# Fitting a helical minibinder to a bacterial peroxiredoxin

The target was a bacterial thioredoxin-dependent peroxiredoxin, with this sequence: MAQVQLKPGDQAPDFETLDENNQKVRLSDFRGKKVVLYFYPKDETRGCTVQACGFRDSYPQVQEKNAVVLGVSPDDAESHKAFKANHELPFPLLVDTDHAIHDLYGTWGERKRPDSDETFMGVLRSHFVIDEDGKVVDAKYRVAPEESPELSIGAL

The starting design was a 91-residue minibinder: SEEFFEFLRILRDYVKKEKDKAEAYLKRTGYKDEEGYERFIRLRAFYRELDYILENRDNIEKDDLDNLDNFSPLIREFYDKAYEEYKRENQ

The site had an acidic side, where the target's Glu146, Glu147 and Glu150 shared a helix with Leu151, and a basic side formed by its Arg46, Arg111, Arg113, Arg125 and Arg142. Target loops offered nonpolar surface at Pro114, Val143 and Ala144. The binder's second helix lay along the acidic side, while its third faced the loops and arginines.

Nothing was measured in a lab; all structures and binding effects here are computed predictions. Each trial altered the best design so far, called the parent, and was judged against it.

## The arginine-rich side

Trial 1 changed lysine 62 to glutamine and asparagine 67 to aspartate in the third helix, and was predicted to be beneficial. The binder's Lys62 had sat near the like charge of the target's Arg113, whereas Gln62 rested against that arginine and hydrogen-bonded to the target's Asp115. Asp67 turned a glancing contact with the target's Arg125 into a salt bridge. Either change could have improved the charge match, although the binder's Asp64 lost its bridge to the target's Arg46. Both were kept.

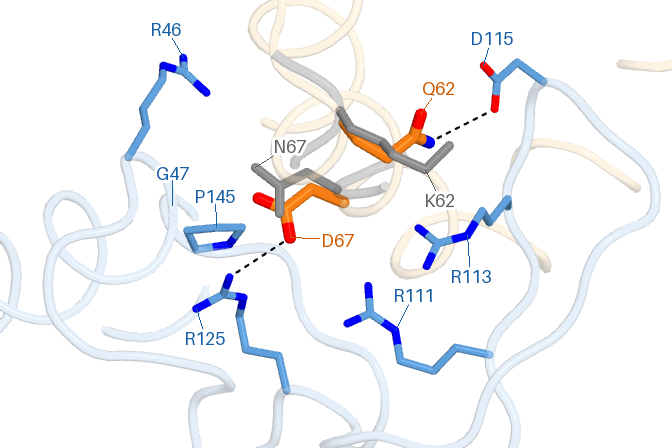
Lysine 62 to glutamine and asparagine 67 to aspartate, with old side chains in gray, new ones in orange and target residues, including Arg113, Asp115 and Arg125, in blue. The close-ups each come from a single predicted structure, whose polar contacts are dashed; the text counts only contacts that most of the models share.

## Along the acidic helix

In trial 2, isoleucine 41 to glutamate and tyrosine 52 to histidine, both in the second helix, were predicted to be deleterious together. Ile41 had nestled against the target's Glu147, Glu150 and Leu151, and glutamate replaced that packing with a negative charge beside Glu150, a likely source of repulsion. The binder's Tyr37 and Glu38 also lost their contacts. His52 stayed against the target's Arg46 and added a hydrogen bond, but the pair was discarded.

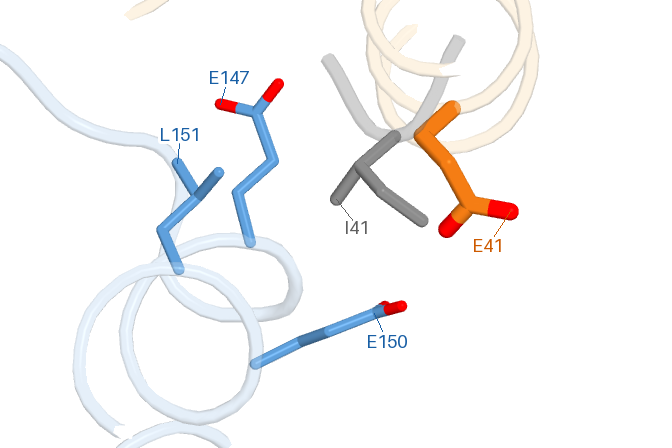
Isoleucine 41 to glutamate, beside the target's Glu147, Glu150 and Leu151.

Trial 3 paired isoleucine 41 to lysine with arginine 44 to lysine, and the predicted effect was strongly deleterious. The binder could no longer be placed reliably, so the parent stood. Lysine might seem suited to an acidic helix, but these changes removed both a branched hydrophobic side chain and the arginine that had bridged to the target's Glu150.

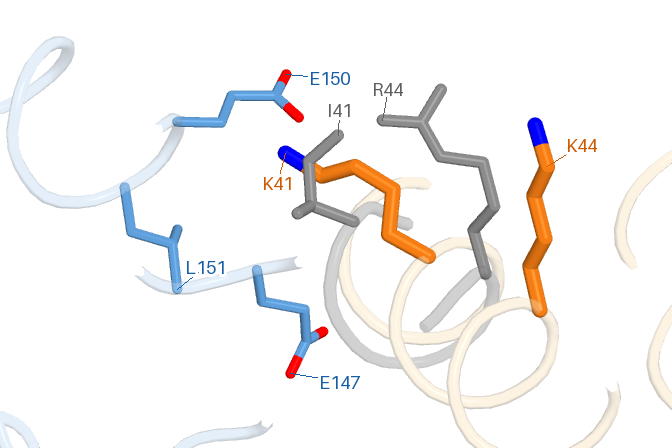
Isoleucine 41 to lysine and arginine 44 to lysine, with the target's Glu147, Glu150 and Leu151.

Glutamate 38 to methionine and arginine 48 to lysine, in trial 4, were predicted to be deleterious and were dropped. Met38 still touched the target's Leu151 but could not form the salt bridge to its Lys140. Lys48 only grazed the target's Glu146, where arginine had both packed and paired charges. Arginine's reach and broad tip may matter here as well as its charge.

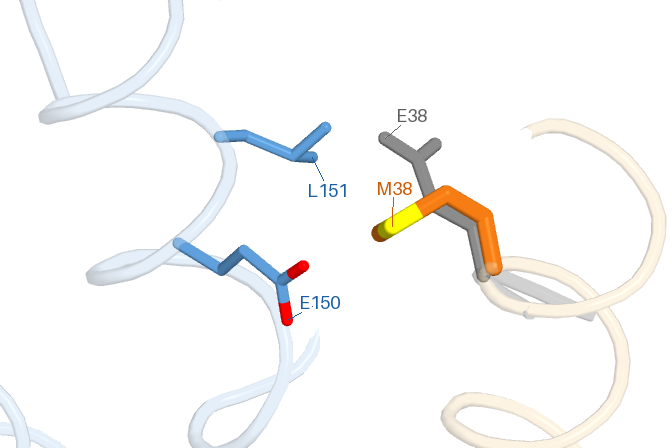
Glutamate 38 to methionine near the target's Glu150 and Leu151, with the old binder overlaid on the new pose.

## Around the target's Arg142 loop

Trial 5 brought asparagine 70 to aspartate and phenylalanine 78 to leucine into the third helix, a combination predicted to be beneficial. Asn70 had lain against the target's Val143 and Ala144, while Asp70 came near the like charge of its Glu147. Position 78 made no lasting contact either way, so the direct contacts do not explain the gain. Elsewhere, the binder's Arg42 and Ala45 gained packing on the acidic helix, and its Phe71 left the target's Ala144. Both changes entered the parent.

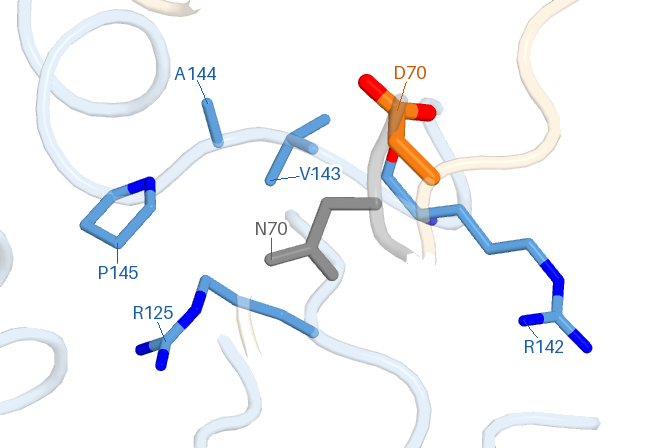
Asparagine 70 to aspartate, among the target's Arg125, Arg142, Val143 and Ala144.

Trial 6 combined tyrosine 37 to leucine, aspartate 64 to threonine and serine 72 to glutamate. The set was predicted to be beneficial and was carried forward. Leu37 gave up a hydrogen bond to the target's Glu150, Thr64 loosened contact with its Arg46, and Glu72 merely brushed its Arg142. The benefit may have been indirect: the binder's Asp67 gained a salt bridge to the target's Arg111, while Asp66 and Asp69 settled against the target's Arg113 and Arg111, respectively.

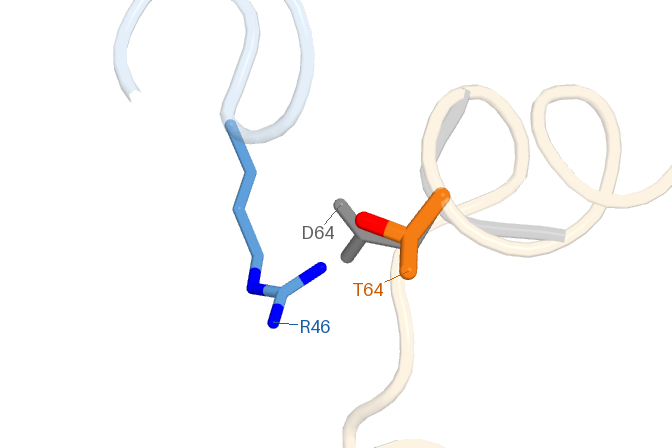
Aspartate 64 to threonine, next to the target's Arg46.

## The second helix and the target's Pro114 loop

Isoleucine 41 to glutamate returned in trial 7 with glutamate 49 to valine, and the pair was predicted to be strongly deleterious. No dependable pose emerged, and neither change was kept. Besides putting a charge in place of Ile41's packing, this variant removed the acid that bridged to the target's Arg46, plausibly weakening separate anchors on the same helix.

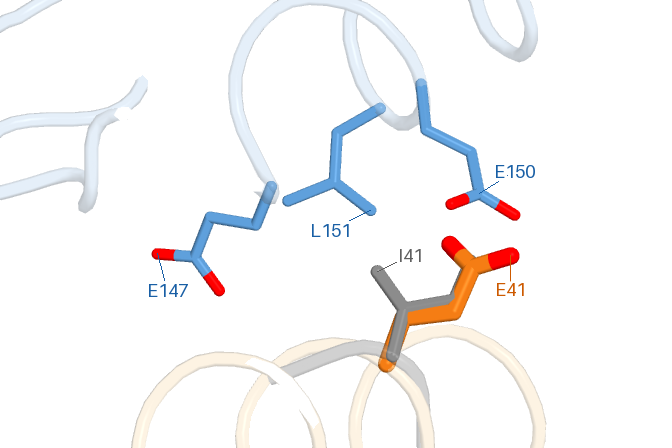
Isoleucine 41 to glutamate, overlaid on the parent's pose by the target's Glu147, Glu150 and Leu151.

For trial 8, arginine 42 to glutamine with arginine 48 to glutamate, the predicted effect was deleterious. Gln42 remained against the target's Glu147 without the salt bridge, and Glu48 scarcely reached the target's Glu146, arginine's former partner. Stripping positive charge from a helix facing glutamates probably spoiled the match. The parent kept its arginines.

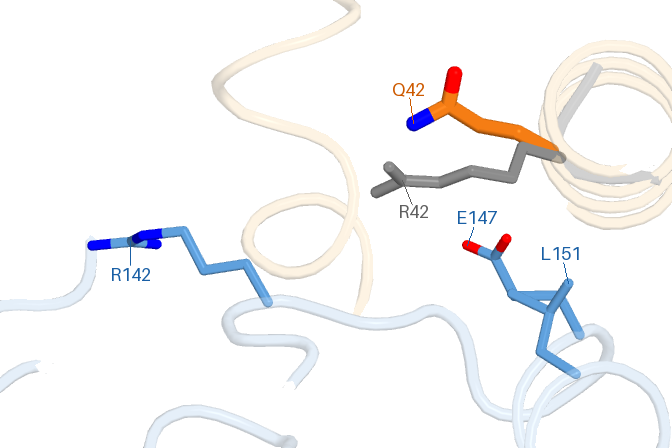
Arginine 42 to glutamine, with the target's Arg142, Glu147 and Leu151.

Trial 9 changed phenylalanine 4 to tryptophan, threonine 29 to isoleucine and glutamate 89 to arginine. It was predicted to be deleterious and was set aside. On the first helix, Trp4 preserved the packing against the target's Pro114 and Asp115 and added a hydrogen bond to the Pro114 backbone. Positions 29 and 89 had no stable target contact before or after, so the contacts leave this result unexplained.

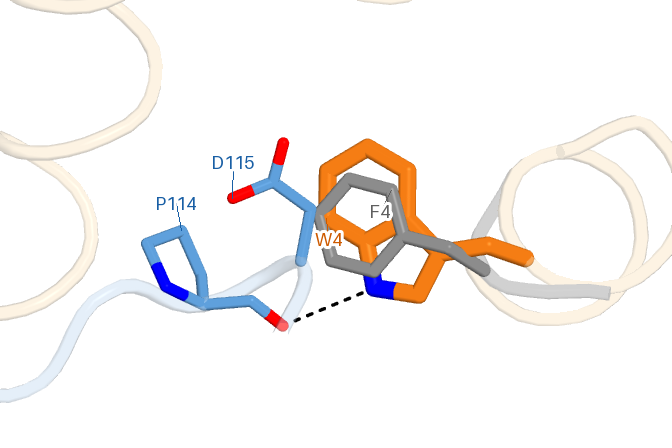
Phenylalanine 4 to tryptophan, at the target's Pro114 and Asp115.

Alanine 45 to arginine and tyrosine 52 to glutamate, in trial 10, were predicted to be severely deleterious and were rejected. The complex had no trustworthy pose. Ala45 had lightly touched the target's Glu146 and Glu147, perhaps in a gap too tight for arginine despite its complementary charge. Losing the Tyr52 ring from the target's Arg46 could also have contributed.

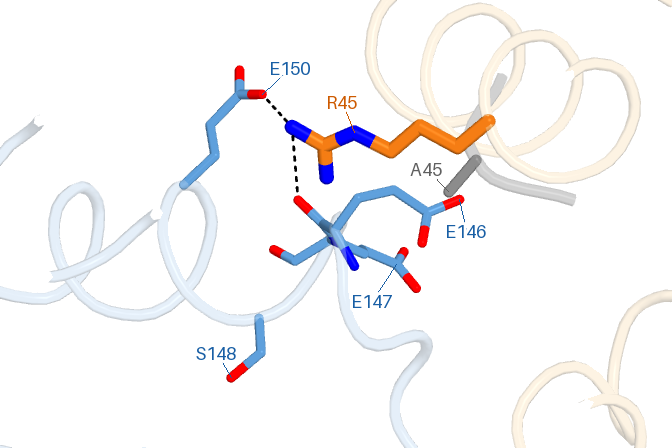
Alanine 45 to arginine, facing the target's Glu146, Glu147 and Glu150.

Trial 11, alanine 45 to isoleucine with leucine 68 to lysine, was predicted to be strongly deleterious. The binder's placement was again uncertain, and the parent stayed. Isoleucine may have crowded the gap beside the acidic helix, while lysine replaced the leucine resting on the target's Pro114 and brought positive charge toward the basic side.

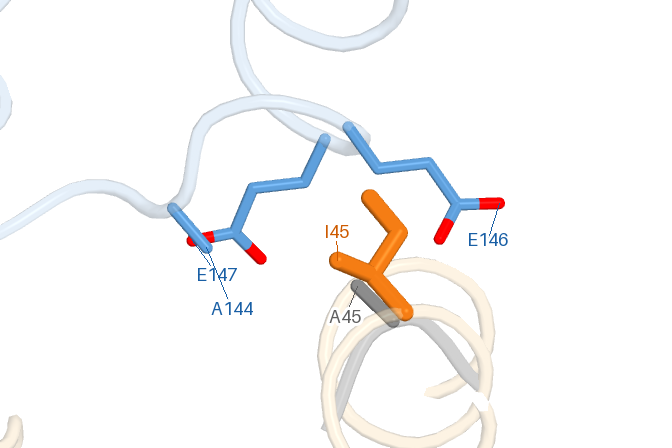
Alanine 45 to isoleucine, overlaid on the parent's pose near the target's Ala144, Glu146 and Glu147.

## The third helix and its arginine partners

In trial 12, arginine 42 to proline and aspartate 70 to threonine were predicted to be highly deleterious, and neither was retained. Pro42 lost the salt bridge to the target's Glu147 and may have distorted the second helix, since the binder's nearby Glu38 lost its contacts too. In this parent, Asp70 lay against the target's Val143 and Ala144 and bridged to its Arg125. Thr70 stayed on that loop but gave up the bridge.

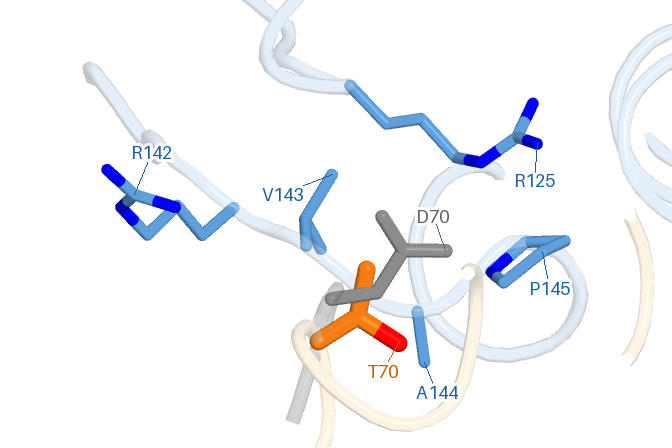
Aspartate 70 to threonine, with the target's Arg125, Arg142, Val143 and Ala144.

Glutamate 34 to lysine and proline 73 to aspartate made up trial 13, which was predicted to be beneficial and became the parent. Neither new residue held a target contact, and Pro73's packing against the target's Arg142 disappeared, though the binder's Arg48 gained packing on the target's Glu146. Removing a helical proline or improving the long-range charge match might have helped, but the contacts give no clear answer.

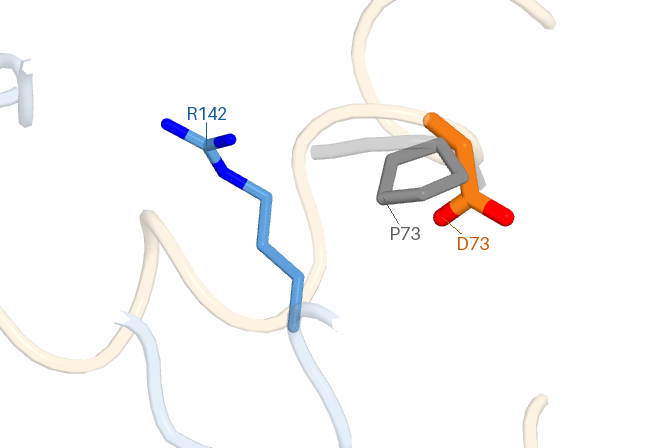
Proline 73 to aspartate, shown with the target's Arg142.

Trial 14 changed aspartate 66 to glutamine and aspartate 69 to glutamine, with a deleterious predicted effect. The backbone hydrogen bonds survived, but position 66 lost its salt bridge to the target's Arg113, and position 69 lost those to the target's Arg111 and Arg142. A new bridge from the binder's Glu72 to Arg142 apparently did not compensate, so the aspartates stayed.

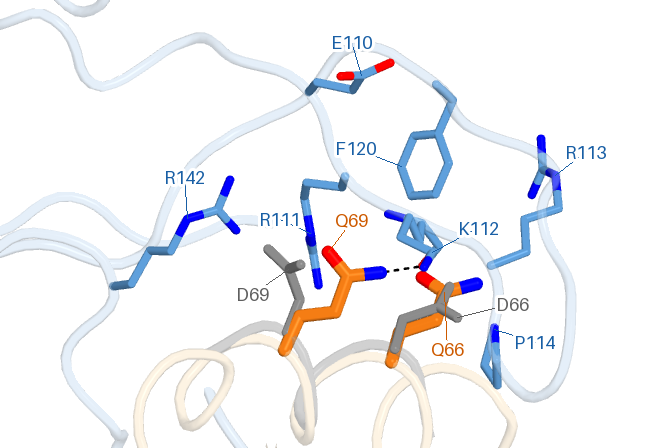
Aspartates 66 and 69 to glutamine, among the target's Arg111, Lys112, Arg113 and Arg142.

Trial 15 joined alanine 45 to tyrosine, leucine 65 to phenylalanine and aspartate 69 to glutamate. Predicted to be strongly deleterious, it yielded no reliable pose and was discarded. Crowding at position 45 was again a plausible cause. However, Leu65 had only skimmed the target's Pro114 and Asp115, where a ring might not fit, and a longer acid at 69 could have disturbed its salt bridges.

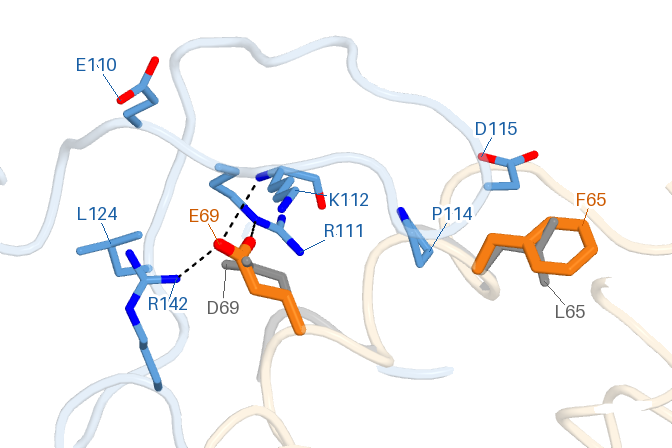
Leucine 65 to phenylalanine and aspartate 69 to glutamate, near the target's Arg111, Pro114, Asp115 and Arg142.

## The whole interface

The best design came from trial 13, with a confidently modelled interface and a large predicted gain over the start: SEEFFEFLRILRDYVKKEKDKAEAYLKRTGYKDKEGLERFIRLRAFYRELDYILENRDNIEQDTLDDLDDFEDLIRELYDKAYEEYKRENQ

It carried Lys34, Leu37, Gln62, Thr64, Asp67, Asp70, Glu72, Asp73 and Leu78. Because changes always came in groups, none can be credited alone.

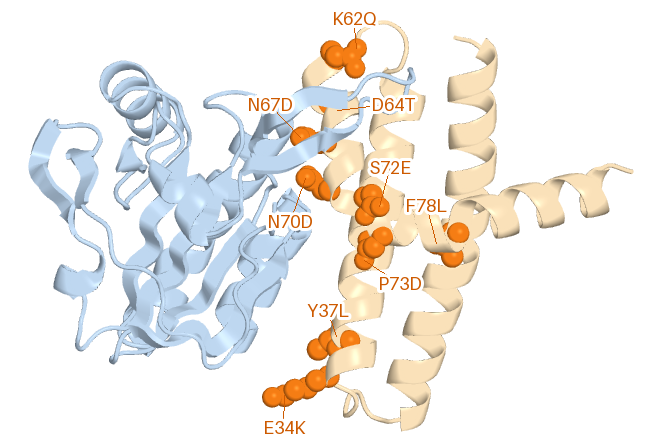
The final complex, with the target in pale blue, the binder in pale orange and side chains that differ from the start as orange spheres.

Against the target's acidic helix, the predictions favored hydrophobic Ile41, small Ala45, and arginines at 42, 44 and 48 to pair with the target's Glu147, Glu150 and Glu146. On the flanks, the binder's Glu38 met the target's Lys140, while Glu49 and Tyr52 held the target's Arg46.

On the basic side, they favored neutral, polar Gln62 and aspartates at 66, 67, 69 and 70, facing the target's Arg111, Arg113, Arg125 and Arg142. The binder's Phe4 and Leu68 supplied nonpolar cover for the target's Pro114, as Phe71 did for its Ala144.

The predictions disfavored variants that put a charge at binder position 41, bulk at 45, proline at 42 or lysine at 68, along with those that replaced the salt-bridging arginines and aspartates.